# Side-chain changes in a minibinder designed against ribonuclease H

The binder covered a surface of ribonuclease H formed by two helices and the loops that follow them, where a patch of leucines is bordered by glutamates and a few basic residues.

Target sequence: MLHIYVDGSCIGNQNVDAETPAGWGVVIITGSNDLGRGNGEILHEFHGKVITDSEDSNFIGAEVGSNNTAELTAFAEALRWALTEGGESEIIIKTDSQYAGNQATGAWKAKANRELVAHVQSLWKEVSELRNLSWEHVKAHSGHRWNERADHLAIRAANDEPPKSLSFWKPGQR

Starting binder sequence (74 residues): MTKEEKIKALYKEFKETAKEVIKILKERDEKKYKFMMQIAKIAKEKLSKGTLAEQIIELHLERAKEELKELKEQ

In silico complex, binder last:
């Protein structure tokens, strides 16, 4: 089973627009069920900025930088990875965003971010045809090592800064 | 070029690339071999049903090209 922790972050989530800096992080873990206590091994991790330029080839519908577009983008990037990697393993995506999880699965009707949500839902459907896929809510900022690692990746991407290497990073550091 | 013509062209290129990847993986990595076989099967089924999404086949083609490059460098 692969445990994929996703998180999004935004710099100044007030009066957001296409120039509002936002980033996402993805941390892919193998290991035991005690992952919230920091167990498991990182198989892979990656991060990036939320792309808001509709002429960018990597644009997936995020028209602004915001907490919600960053969370949805993190979810999409995890699903894109899962679509082409990870083999036949079961996947559980772990997020502190009830919004991203419920929009990705279609449990909530989209009123905002409709293009981005539709993109995430399409990816969810495609990955689900290859393997068992689920998501689980995890508490933000509660000492969960791998969720806090994903947060670190996201905020560093939003700030155009490299993340700290795992050996120099401690949970809670942004 | 129509959307359908683009999808068919992408699928054709994916199929040719995936054949080379599958041939190498069969001898080197059974897990990746089976996964690529599954992707190829699903892509073919979706193409015949008219449900193959452009973004999906683009992603599979991109990954197949990267895999082939990595395998040839070993």

All structures and outcomes described here were computed, and none was tested by experiment.

In the starting model, binder helix 2 laid F35, Q38 and I42 against target L130, while its K46 paired with target E126 and E129. Binder helix 3 covered target L83 with I56, L59 and H60. Each variant was compared with the parent sequence, meaning the highest-ranked design at that point.

## 1. L59H+R63H

In binder helix 3, L59 rested on target R80, L83 and T84, and R63 touched T84 and formed a salt bridge with E85. Predicted affinity decreased when both became histidine, and the changes were dropped. The variant could not be placed reliably on the target. Histidine probably supplied neither leucine's nonpolar fit nor arginine's reach and charge.

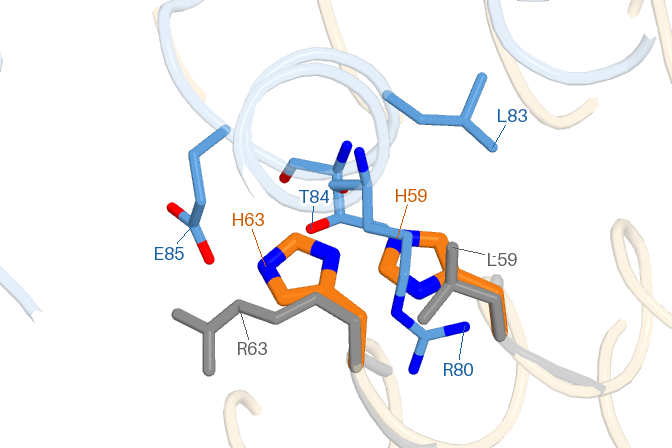
L59H+R63H overlaid on the parent pose, with old side chains in gray, new ones in orange and target R80, L83, T84 and E85 in blue. Only one of the repeated predictions is pictured each time, with dashes for its possible hydrogen bonds; a bond that most other predictions lack is treated as absent in the text.

## 2. K31E

K31, in binder helix 2, had no consistent contact with the target. The glutamate variant scored about level with the parent sequence and was not adopted. E31 lay against target loop residue G87 but found no charged partner, which may explain why reversing the charge mattered little.

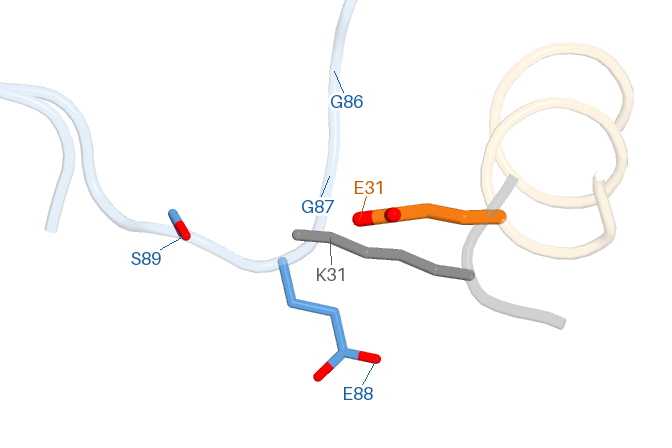
K31E beside target G86, G87, E88 and S89.

## 3. Q38K

Q38, in binder helix 2, leaned on target L130. With lysine there, predicted affinity rose sharply, and Q38K entered the parent sequence. K38 still touched L130 and added a hydrogen bond to its backbone and a salt bridge with target E88. Binder F35 also gained contact with target L83 and E88. A flexible, positively charged side chain appeared well suited to this acidic edge.

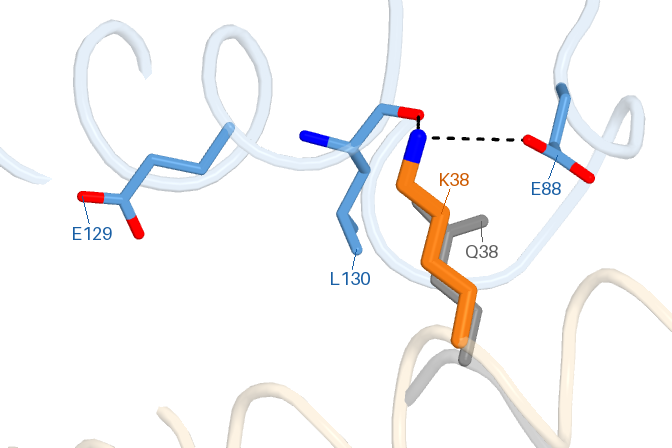
Q38K with target E88, E129 and L130.

## 4. K38R+H60V

Binder K38 linked target E88 and L130, while H60, in helix 3, touched target L83. This variant scored far below the parent sequence and was set aside. R38 hydrogen-bonded to the backbone of target E129 and L130 but lacked the E88 salt bridge, and V60 still reached L83. The lost charge pair or valine's low helix propensity could have been responsible.

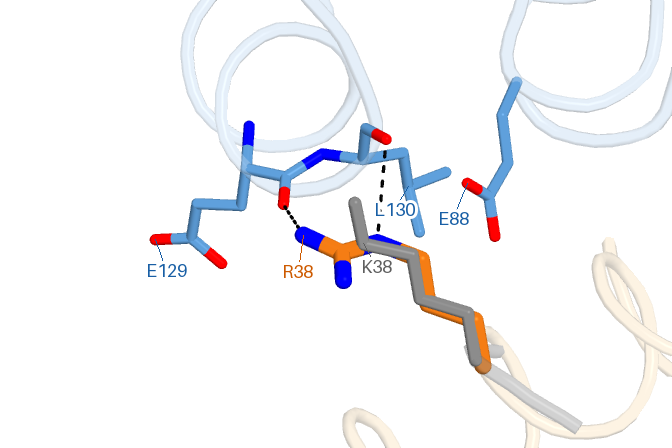
K38R near target E88, E129 and L130.

## 5. F35Y+H60L

F35, in binder helix 2, sat among target L83, T84, E85, G87, E88, L130 and R131, and binder H60 adjoined L83. The modelled interaction became much weaker, so neither change was kept. No dependable binding arrangement emerged. Tyrosine's hydroxyl may have been hard to accommodate in so enclosed a site, although L60 could also have contributed.

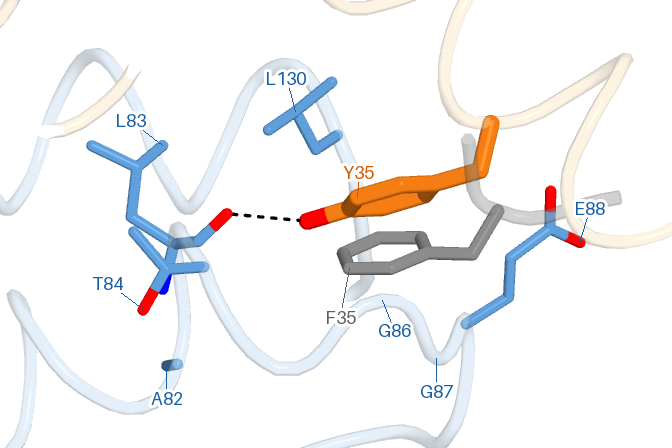
F35Y among target A82, L83, T84, G86, G87, E88 and L130.

## 6. I42N+Q55V

Binder I42, in helix 2, contacted target E129, and Q55, in helix 3, hydrogen-bonded to target H119 and S122. Predicted affinity fell, leaving the parent sequence unchanged. N42 only grazed target E126, E129 and L130, and V55 scarcely reached H119. Looser packing at one site and lost hydrogen bonds at the other were both plausible causes.

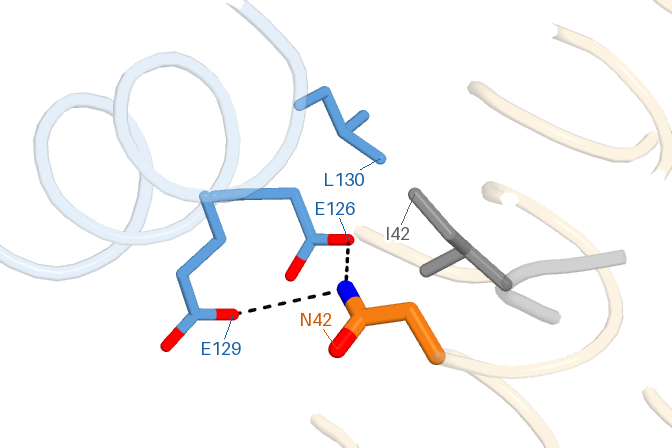
I42N facing target E126, E129 and L130.

## 7. A40V+E66K

Neither A40 in binder helix 2 nor E66 in helix 3 made lasting contact with the target. The variant scored above the parent sequence, and both changes were carried forward. K66 formed a salt bridge with target E85, whereas V40 stayed out of the interface. The binder shifted, bringing its I42 onto target L130 and L59 onto T84, while F35 left L83 and T84. The new charge pair was the likelier source of the gain, but it was not tested alone.

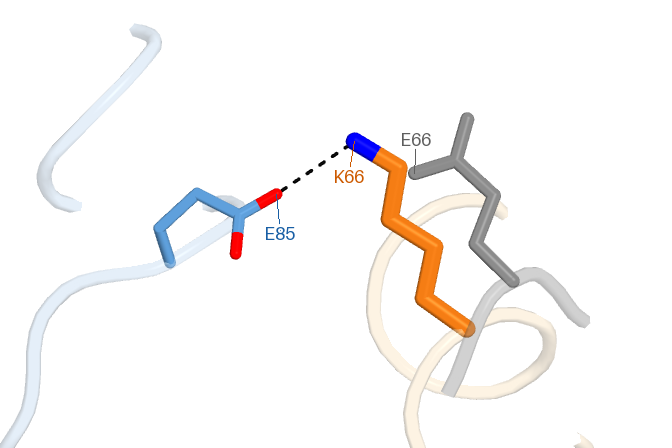
E66K with target E85.

## 8. K38I+R63N

Binder K38 now touched target L130 and hydrogen-bonded to its backbone, without the E88 salt bridge. Binder R63 lay on target T84 and bonded to the backbone of L83 and G86. Together, the changes were expected to reduce affinity greatly and were discarded. In a shifted pose, I38 touched E88 and N63 touched T84, but those backbone hydrogen bonds were gone. Isoleucine cannot donate them, and asparagine was probably too short.

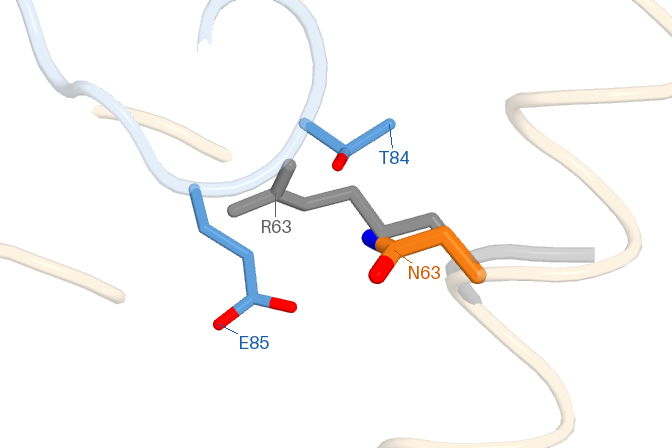
R63N near target T84 and E85, with the parent binder overlaid on the new pose.

## 9. A53E+Q55L

A53, in a binder loop, only brushed target S122, while binder Q55 lay against H119 and hydrogen-bonded to it and to S122. Predicted affinity increased, making this variant the parent sequence. E53 took over the bond to S122, and L55 nestled against target H119 and L123. The pair seemed to extend nonpolar coverage while preserving a polar anchor, though their separate contributions were unresolved.

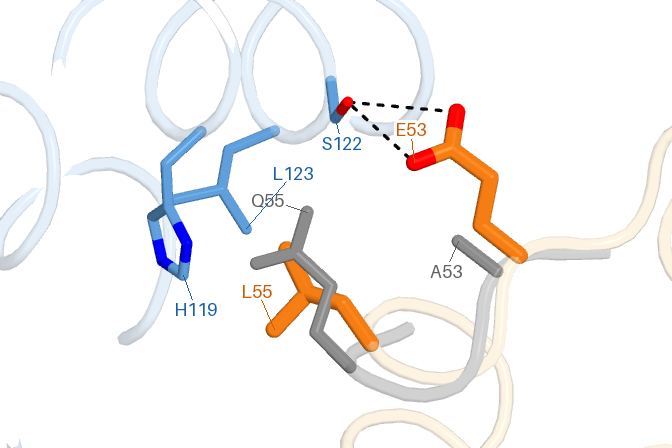
A53E+Q55L alongside target H119, S122 and L123.

## 10. L55Q+I56H

In binder helix 3, L55 covered target H119 and L123, and I56 contacted L123 and E126. A steep fall in predicted affinity followed, and the parent sequence was retained. Q55 hydrogen-bonded to H119 but left L123, while H56 touched target L83, S122, L123 and E126. Binder I39 and I42 also lost target L130. More polar side chains probably made a poorer cover for the leucine patch.

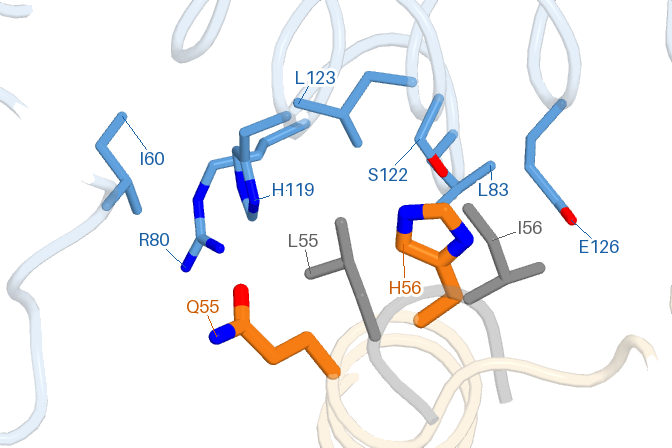
L55Q+I56H with target residues including L83, H119, S122, L123 and E126.

## 11. E62P+K66R

Farther along binder helix 3, E62 paired with target R80 and touched T84, and K66 paired with E85. The modelled interaction weakened, and the changes were not kept. P62 made no persistent target contact and R66 hardly reached E85, so both salt bridges were lost. Proline may also have distorted the helix.

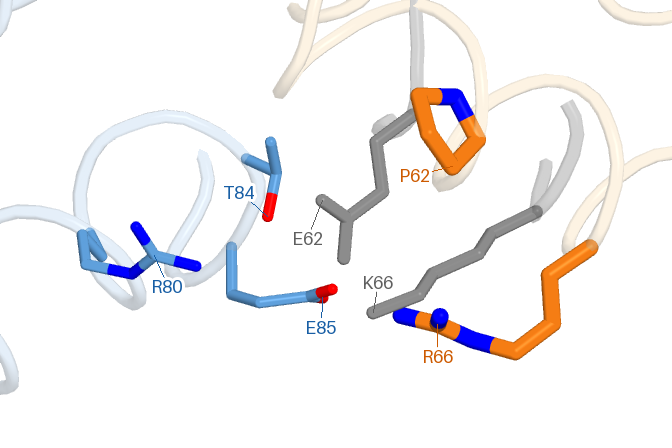
E62P+K66R near target R80, T84 and E85.

## 12. K38R+R63E

Binder K38 hydrogen-bonded to the target backbone at L130, and binder R63 did so at A82, L83 and G86, despite the nearby positive charge of target R131. Predicted affinity decreased markedly, and the variant was rejected. R38 bonded to the backbone of target E129 and L130. E63 stayed on target T84 but lost the backbone bonds and sat near the negatively charged E85. That mismatch offered a likely explanation, although a cost from R38 could not be excluded.

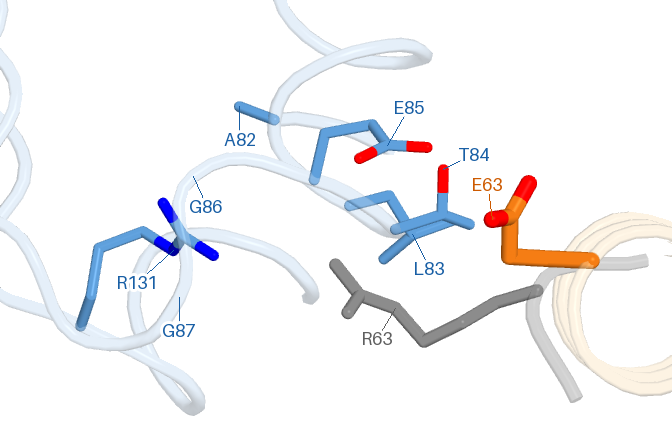
R63E beside target A82 through G87 and R131.

## 13. I42T+I56R

Binder I42 lay on target E129 and L130, and I56 on L123 and E126. The variant scored well below the parent sequence, a large loss, and went no further. T42 made only glancing contacts. R56 gained a salt bridge with E126 and a hydrogen bond to target S122, but the binder moved, its E53 losing S122 and its L55 losing H119 and L123. Accommodating arginine may have cost more than its new bonds returned.

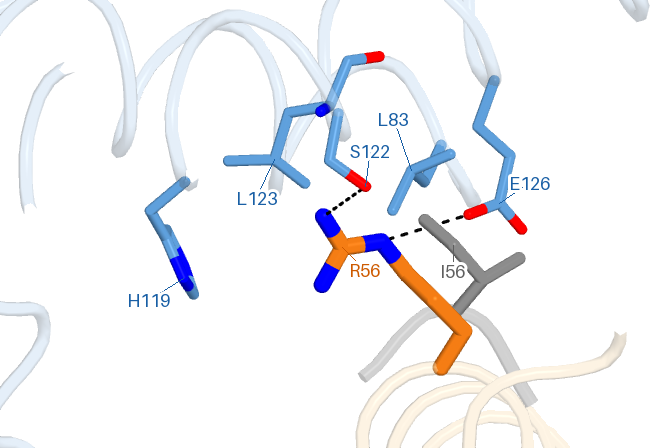
I56R among target L83, H119, S122, L123 and E126.

## 14. I42K

Binder I42, resting on target E129 and L130, was next changed alone. Predicted affinity was essentially unchanged, and isoleucine was retained. K42 touched the same residues, suggesting that lysine's aliphatic stem could stand in for isoleucine where asparagine and threonine had made little contact.

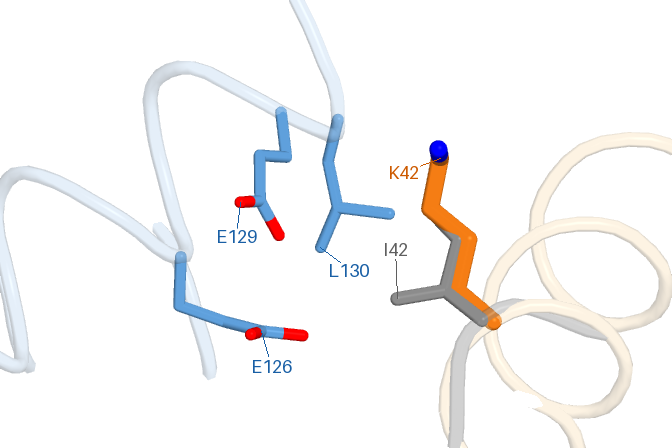
I42K facing target E126, E129 and L130.

## 15. E53P

Binder loop residue E53 hydrogen-bonded to target S122. With proline in its place, the modelled interaction grew far weaker, and the change was dropped. P53 touched target E126 instead, while binder F35 lost target E88 and I42 lost E129 and L130. Besides removing a hydrogen bond, proline may have constrained the loop and altered the seating of helix 2.

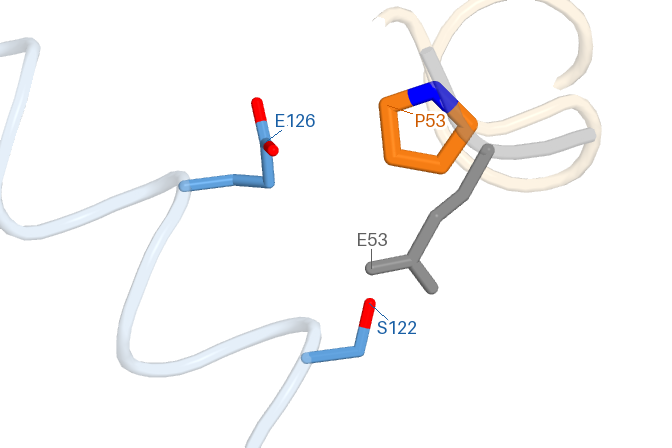
E53P with target S122 and E126.

## Final design and preferences of the target

The best design carried Q38K+A40V+A53E+Q55L+E66K. Its interface was confidently modelled, and its predicted affinity was far above that of the starting binder.

Final binder sequence: MTKEEKIKALYKEFKETAKEVIKILKERDEKKYKFMMKIVKIAKEKLSKGTLEELIIELHLERAKKELKELKEQ

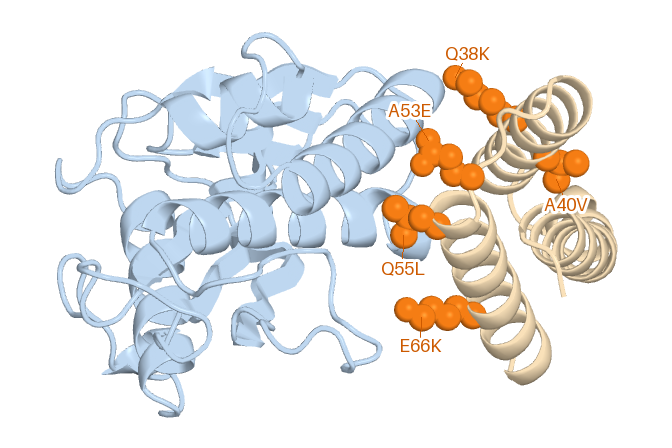
The final complex, with the target in pale blue, the binder in pale orange and side chains that differ from the start as orange spheres.

The predictions favored a nonpolar center, with binder F35, I39 and I42 on target L130, L55 and I56 on L123, and L59 on L83. Position 42 also tolerated lysine. Around this center, they favored long basic side chains that reached the target backbone, namely binder K38 and R63. Lysine at 38 was the only gain isolated by a single change. Complementary polar groups completed the rim: binder K46 with target E126 and E129, K66 with E85, E62 with R80, H60 with E126, and E53 with S122.

The predictions disfavored proline at binder position 53. On the less direct evidence of paired changes, they also disfavored proline at 62, more polar residues at 35, 55, 56 and 59, short polar residues at 42, and replacement of K38, H60 or R63. Even exchanges of lysine for arginine, at 38 and 66, appeared only in lower-scoring variants, suggesting that geometry mattered as well as charge.